# Side-chain swaps in a nanobody against a Nitrososphaerota peptidase

The target was a peptidase from Nitrososphaerota, possibly a single domain of it.

Target sequence: MVSSIRLNGDKVESLTFLAKDSLPWESCALLLGGTSTENLDEIIVSDVITVKNSDSSPVSFSIDPDDLINAYRVSEARNLQVVGIFHSHPAEPFPSSTDKKYMKINPVVWLIYSTVTNESRAYIFEDKLKEVQLRVTV

Starting nanobody, numbered sequentially along the chain like the target: QVQLQESGGGLVQAGGSLRLSCAASGSSISDYVMGWYRQAPGKQRELVAVIGSESTLYADSVKGRFTISRDNAKNTVYLQMDSLRPEDTAVYYCNAPSLKGFTQKYWGQGTQVTVSS

The predicted pose of the binder on its target:
Amino acid sequence: MVSSIRLNGDKVESLTFLAKDSLPWESCALLLGGTSTENLDEIIVSDVITVKNSDSSPVSFSIDPDDLINAYRVSEARNLQVVGIFHSHPAEPFPSSTDKKYMKINPVVWLIYSTVTNESRAYIFEDKLKEVQLRVTV
Amino acid sequence: QVQLQESGGGLVQAGGSLRLSCAASGSSISDYVMGWYRQAPGKQRELVAVIGSESTLYADSVKGRFTISRDNAKNTVYLQMDSLRPEDTAVYYCNAPSLKGFTQKYWGQGTQVTVSS
């Protein structure tokens, strides 16, 4: 059961820049990595892949199919898996009802950044919505 | 809910060809990433090919020999396999992601491909 996600501070800065550069639209990126060998409940992010928000909406997201294929290409080349998704909100860093719908069918870690509060939080929906510890490393 | 049915597998000599089909029902496949994966005995399932709206991706081991295609009118995905080798022997699975998903949740039952030397 996933309890934490770990990613480097430079990845956090890149994602924050993506979110602010995308305003007023919500931004998305796929998080690539795997499970920590030292802590089986921890996800390690090794790479991030920007994907387009196909809905062109400030309150929703959709992953462009060709961007998803590019993420698969990177995953195959680096022997990584899709372990999460980054999604920005112009509101609280909490999953919307729309997000929860997609979290149920994509049970990976959802890293949610608020462009208003500048705060990130991580969640997963297994049997219920659960916050996951976000660990940023140097 | 998408249901997937593979067909077209069988026994073939090395250097031969097969064409696999994946018929989908329950939903249109036109806007999804569709794919073919394979699993040999004792090995993990591996990506063979995926197709989006305009893009394709092939595993390095099959590039130049396999071609993925789709016929959206027939709601069907194909895998043309040419110049087959014994190492291509596996169960081949068709895959569709969940609706607007990226975790690849819908699998067919699989079709066996056996390539003899």
């Amino acid at each position: 059961m996933v309890s934490s996600i770990r990613l480097n501070g430079d990845k956090v800065e890149s994602l924050t820049f993506l979110a602010k550069d995308s305003l007023p639209w919500e931004s998305c990126a796929l998080l690539l990595g795997g499970t920590s060998t030292e802590n089986l409940d921890e996800i390690i992010v090794s790479d991030v892949i920007t994907v387009k928000n196909s809905d062109s909406s400030p309150v929703s997201f959709s992953i462009d199919p060709d961007d998803l294929i590019n993420a698969y290409r990177v995953s195959e080349a680096r022997n990584l898996q899709v372990v999460g998704i980054f999604h920005s909100h112009p509101a609280e860093p909490f999953p919307s009802s729309t997000d929860k719908k997609y979290m149920k069918i994509n049970p990976v870690v959802w890293l949610i950044y608020s462009t208003v509060t500048n705060e990130s939080r991580a969640y997963i929906f297994e049997d219920k919505l659960k916050e996951v510890q976000l660990r940023v490393t140097v | 809910q998408v249901q997937l049915q593979e067909s077209g597998g069988g026994l073939v000599q090395a250097g031969g060809s097969l064409r696999l089909s994946c018929a989908a029902s329950g939903s249109s496949i036109s806007d999804y990433v569709m794919g073919w994966y394979r699993q040999a005995p004792g090995k993990q399932r591996e990506l063979v090919a995926v197709i989006g709206s305009e893009s394709t991706l092939y595993a390095d081991s099959v590039k130049g020999r396999f071609t993925i295609s789709r016929d959206n009118a027939k709601n069907t995905v194909y895998l043309q396999m040419d110049s087959l080798r014994p190492e291509d022997t596996a169960v081949y699975y068709c895959n569709a992601p969940s609706l607007k998903g990226f975790t690849q949740k819908y699998w067919g039952q699989g079709t066996q491909v056996t390539v003899s030397s």

Nobody measured binding here: all the structures and outcomes came from computational prediction.

## Step 1: S98Y

The nanobody's S98, in CDR3, rested against target I105 and was swapped for tyrosine. Next to the running best, at this point the starting design, S98Y was predicted to bind worse. No reliable complex emerged, so it is only a guess that the ring was too bulky. Serine stayed.

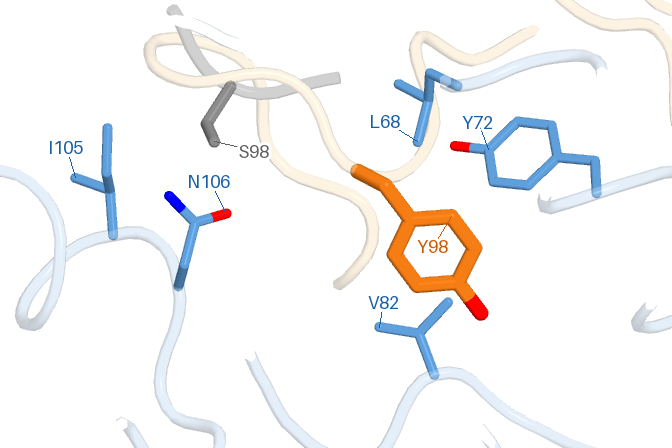
S98Y overlaid on the earlier pose near target L68, Y72 and I105, with the old side chain gray, the new one orange and target residues blue. Each close-up shows one of several predicted models, with close polar atoms joined by dashes; the text counts only contacts that most of the models share.

## Step 2: S55H/F102Y

In CDR2, S55 hydrogen-bonded to target D66 and touched I69. In CDR3, F102 sat among target L30, I63, L68, V82, I85, N106 and V108. Per the modelling, S55H/F102Y appeared to compromise binding, and it was discarded. Its placement was uncertain. Losing the serine's hydrogen bond or pushing a hydroxyl into a greasy pocket could each have been responsible.

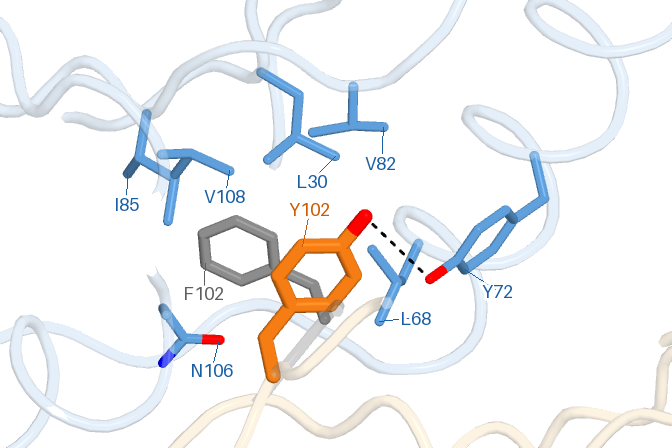
F102Y with target L30, L68, Y72, V82, I85, N106 and V108.

## Step 3: G101A

G101 in CDR3 only grazed target L68 and N106. The G101A variant was a keeper, predicted to bind far better, and became the running best.

A101 packed against target I105, and its neighbours engaged too. Binder L99 gained a backbone-to-backbone hydrogen bond with target I63 and contact with P65, while binder K100 met target S62. Some packing outside CDR3 was lost, including framework L47 against target E76. The added methyl probably filled a small gap and steadied a loop that glycine had left flexible.

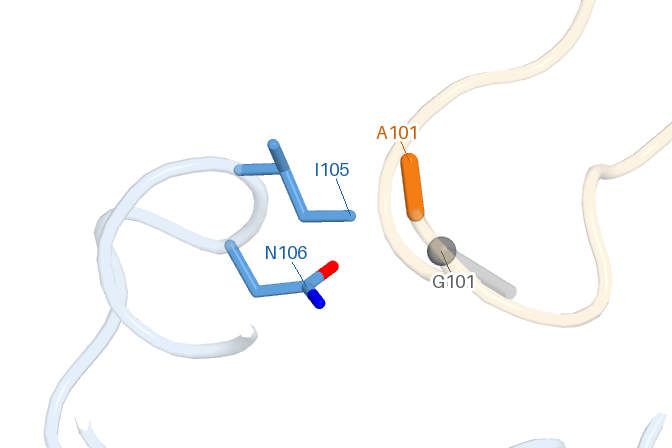
G101A beside target I105 and N106.

## Step 4: L99F/F102L

Binder L99 held target I63 and P65, while binder F102 filled the pocket around target L30, I63 and I85. The L99F/F102L variant was expected to show far weaker binding than the running best, and was dropped. The model could not settle on a complex. Leucine may have underfilled the pocket, or the new ring may have disturbed the backbone pairing.

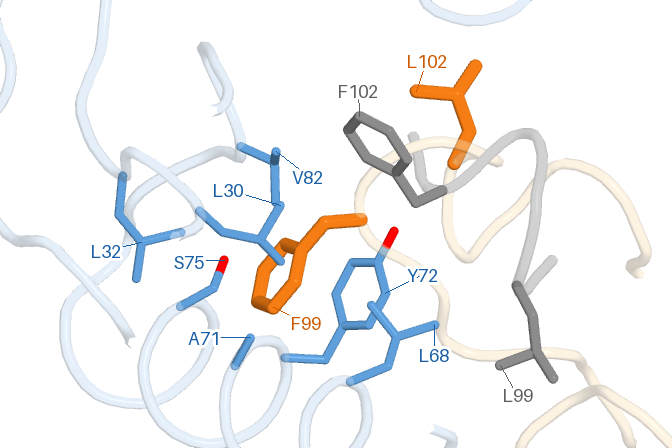
L99F/F102L superimposed on the earlier pose, with target residues including L30, L68, Y72 and V82.

## Step 5: K100P

Binder K100 formed a salt bridge with target D55, lay against S62 and Y102, and bonded to N106 through its backbone. Introducing K100P brought a steep decline in predicted binding, so lysine stayed. There was no trustworthy pose to inspect. Proline removes both the positive charge and the backbone NH, and it restricts loop shape, any of which might have mattered.

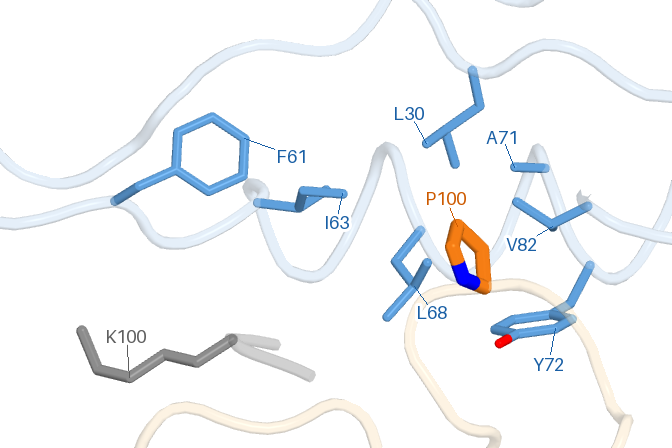
K100P placed on the earlier pose, with target residues including F61, I63, L68 and Y72.

## Step 6: E54R

E54 in CDR2 sat close to target D66, acid beside acid. The likely effect of E54R was that binding got neither stronger nor weaker, and it was not adopted. The arginine made a salt bridge and a backbone hydrogen bond to target D66. Perhaps the cost of desolvating and ordering a long side chain cancelled the attraction.

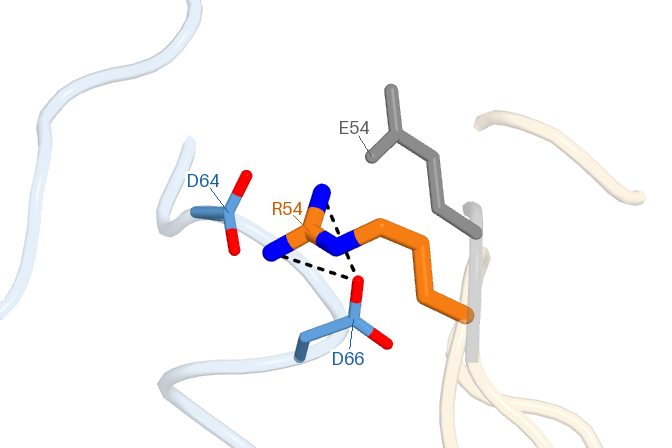
E54R with target D64 and D66.

## Step 7: P97V/Q104R

In CDR3, P97 leaned on target Y72, which binder Q104 only brushed. Next to the running best, P97V/Q104R was predicted to bind better, and both swaps were carried forward with G101A.

V97 reached target L68 as well as Y72, whereas R104 found no lasting partner. Binder L47 and S55 regained packing against target E76 and D66, respectively, though binder F102 lost touch with target V82 and W110. Valine may have suited the hydrophobic face of the helix, but neither swap was tested alone.

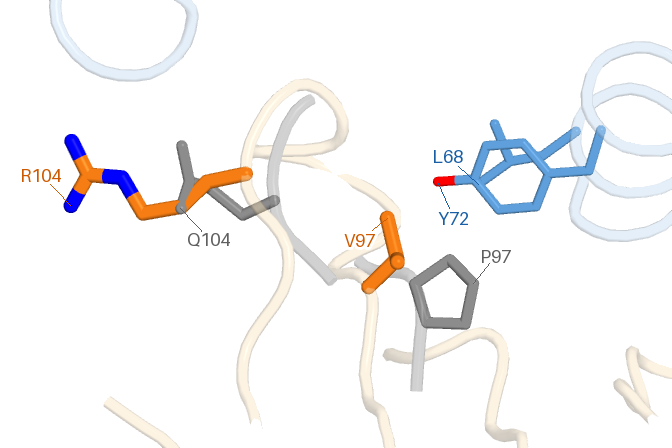
P97V/Q104R with target L68 and Y72.

## Step 8: E54R

In the updated running best, binder E54 had a backbone hydrogen bond to target D66. Per the calculation, E54R appeared to be neutral here too, and glutamate stayed. Arginine kept that bond and again added the salt bridge, suggesting that charge pairing at this spot was worth little.

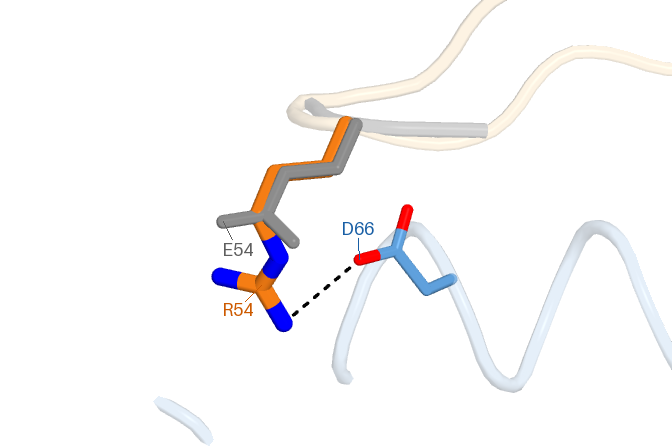
E54R next to target D66.

## Step 9: L57F

L57 in CDR2 lay along target R73. The L57F variant came out as no gain, no loss in predicted binding, and was left behind. Phenylalanine rested on the same arginine without finding another partner, so leucine probably supplied all the useful surface already.

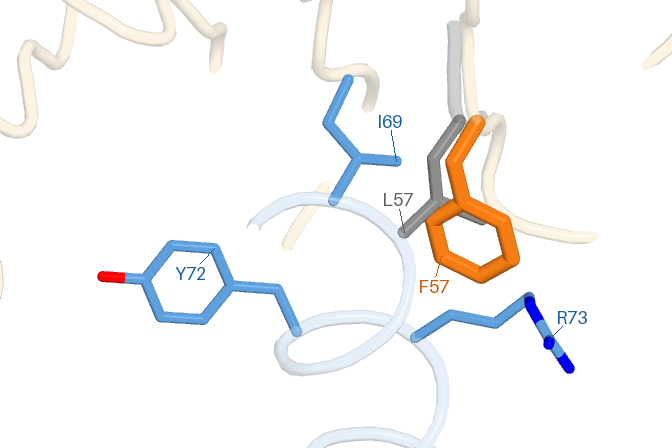
L57F with target I69, Y72 and R73.

## Step 10: S30T/K105H

S30 in CDR1 had no consistent contact with the target, and K105 in CDR3 merely skimmed target Y72. The S30T/K105H variant was expected to show stronger binding than the running best, and replaced it.

T30 stayed off the target and H105 remained marginal. A few contacts even disappeared, including binder F102 against target F61. The contacts do not explain this gain, and it cannot be assigned to either swap.

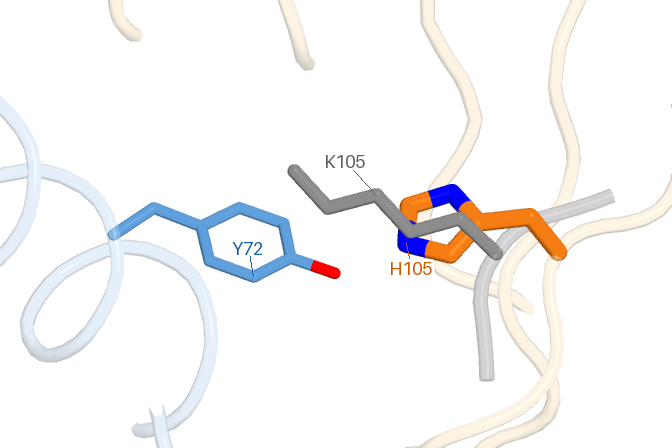
K105H near target Y72.

## Step 11: F102T

Binder F102 nestled against target L30, I63, I85 and N106, with a backbone hydrogen bond to N106. Introducing F102T gave a large decline in computed binding, so phenylalanine was retained. The variant could not be placed with confidence. This swap isolated the position, and the likeliest reading is that threonine was too small and polar for a mostly hydrophobic pocket.

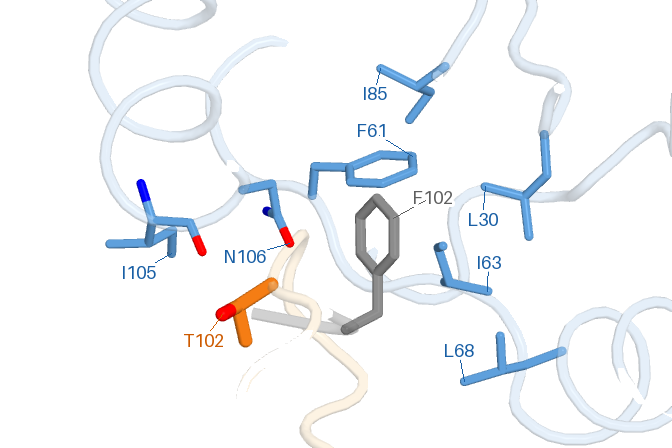
F102T overlaid on the earlier pose, with target residues including L30, I63, I85 and N106.

## Step 12: G52N/R104I

G52 in CDR2 lay just within reach of target P65, D66 and I69, and binder R104 now grazed target I105. The likely effect of G52N/R104I was that binding got much weaker, and neither swap was kept.

N52 hydrogen-bonded to target D66 and the backbone of P65, and I104 touched target P107. However, binder S53 lost its hydrogen bonds to target D66, and binder V50 came off target Y72. The asparagine may have displaced a better CDR2 arrangement, although removing the arginine could also have hurt.

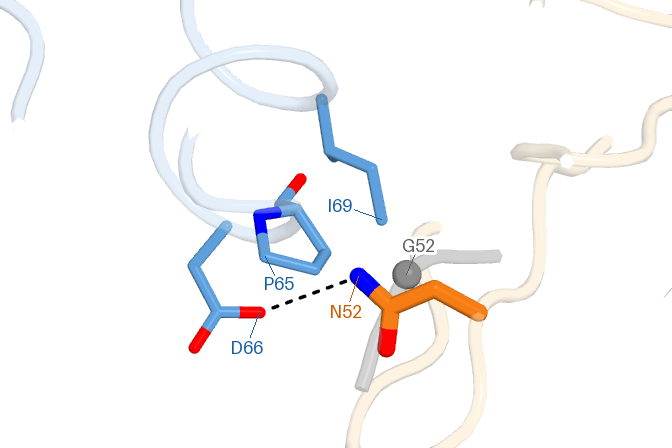
G52N with target P65, D66 and I69.

## Step 13: L99I/A101D

Binder L99 paired with the backbone of target I63 and touched P65, while binder A101 sat against target I105. Next to the running best, L99I/A101D was modelled as binding far worse, and was rejected.

I99 preserved leucine's contacts and added target S62. D101 hardly reached target I105, and binder K100 lost its hold on target S60, F61 and Y102. A carboxylate beside a hydrophobic side chain seems the likelier culprit, but the isoleucine cannot be cleared.

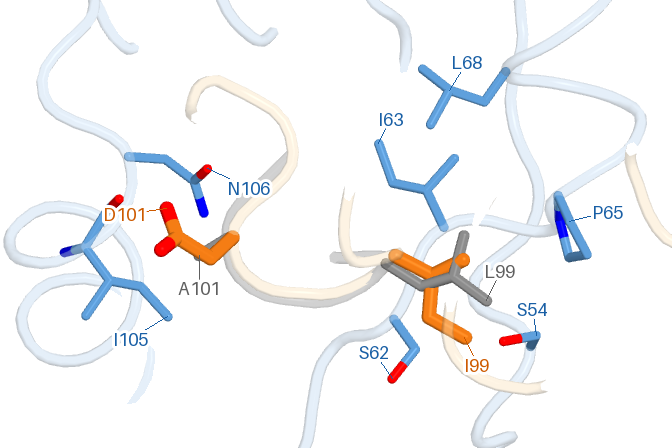
L99I/A101D with target residues including S62, I63, P65, I105 and N106.

## Step 14: V97I/F102G

By now binder V97 made only glancing contact with target L68 and Y72, while binder F102 still occupied its pocket. Per the prediction, V97I/F102G appeared to compromise binding severely, and the running best stood.

I97 packed against both helix residues, but G102 left the pocket essentially empty, and binder K100 lost hydrogen bonds to target S60 and F61. Given the F102T result, the missing ring was probably the main cost.

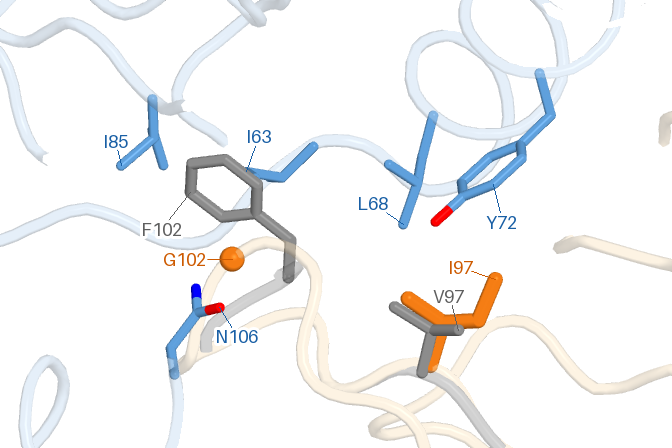
V97I/F102G with the old binder overlaid on the new pose, near target I63, L68, Y72, I85 and N106.

## Step 15: S98H

Binder S98 no longer had a persistent partner on the target. The S98H variant was a predicted draw, no gain and no loss, so serine remained. Histidine found no partner either, although binder L99 and F102 picked up packing with target I63 and F61, respectively. The position may have had room for a ring in this version of CDR3. The earlier tyrosine was both larger and tested in a different loop sequence.

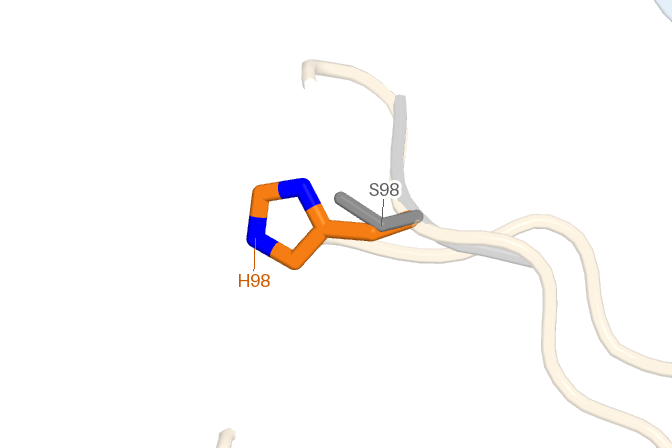
S98H, with no target residue near enough to be shown.

## Step 16: S53D/A101R

Binder S53 hydrogen-bonded to target D66 through both side chain and backbone, and binder A101 touched target I105. The S53D/A101R variant was expected to show far weaker binding than the running best, and was set aside.

D53 put a negative charge beside target D66. R101 formed salt bridges with target E26 and D99 and hydrogen bonds with F61 and H87, but binder K100 lost its salt bridge to target D55. Repulsion in CDR2, a rearranged CDR3, or both apparently outweighed the new interactions.

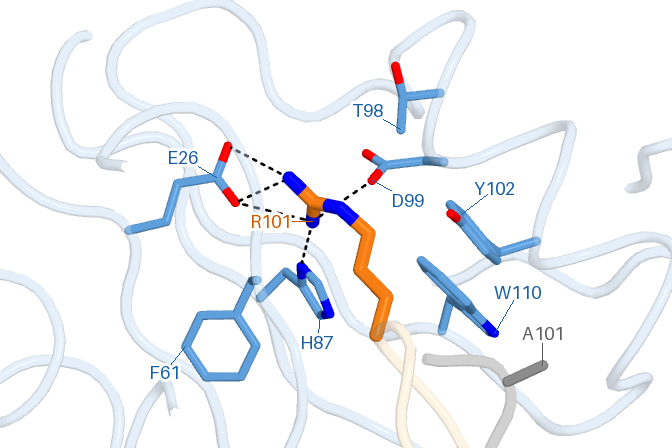
A101R with the old binder superimposed on the new pose, among target residues including E26, F61, H87 and D99.

## The overall best: S30T/P97V/G101A/Q104R/K105H

The design from step 10 finished on top, with a confidently modelled interface and far better predicted binding than the start.

Final sequence: QVQLQESGGGLVQAGGSLRLSCAASGSSITDYVMGWYRQAPGKQRELVAVIGSESTLYADSVKGRFTISRDNAKNTVYLQMDSLRPEDTAVYYCNAVSLKAFTRHYWGQGTQVTVSS

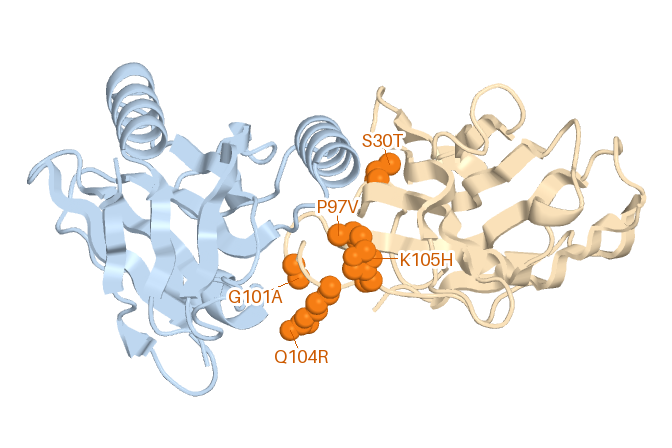
The whole final complex, with the target pale blue, the binder pale orange and side chains that differ from the start as orange spheres.

## What this target wants from a binder

The predictions favored an interface built on binder positions 99 to 102. L99 paired with the backbone of target I63, and K100 offered a positive charge to target D55 and hydrogen bonds to S60, F61 and S62. Position 101 did best with a small nonpolar side chain against target I105, alanine giving the only gain traceable to one swap. Position 102 favored phenylalanine in the pocket formed by target L30, I63 and I85.

On the target's helix, the best model used small polar side chains, binder S53 and S55, to hydrogen-bond with target D66. Hydrophobic binder V33, V50 and L57 covered the stretch from target P65 to R73. Binder V97/R104 and T30/H105 were favored, but only tested as pairs.

The predictions argued most directly against threonine at binder 102, proline at 100 and, in the starting loop, tyrosine at 98. Paired swaps also cast doubt on other replacements at 102, charged residues at 101, an acid at 53 and asparagine at 52. Extra contacts alone were a poor guide: a salt bridge from binder 54 brought no predicted benefit, and variants that gained contacts while loosening those of binder S53 or K100 fared far worse.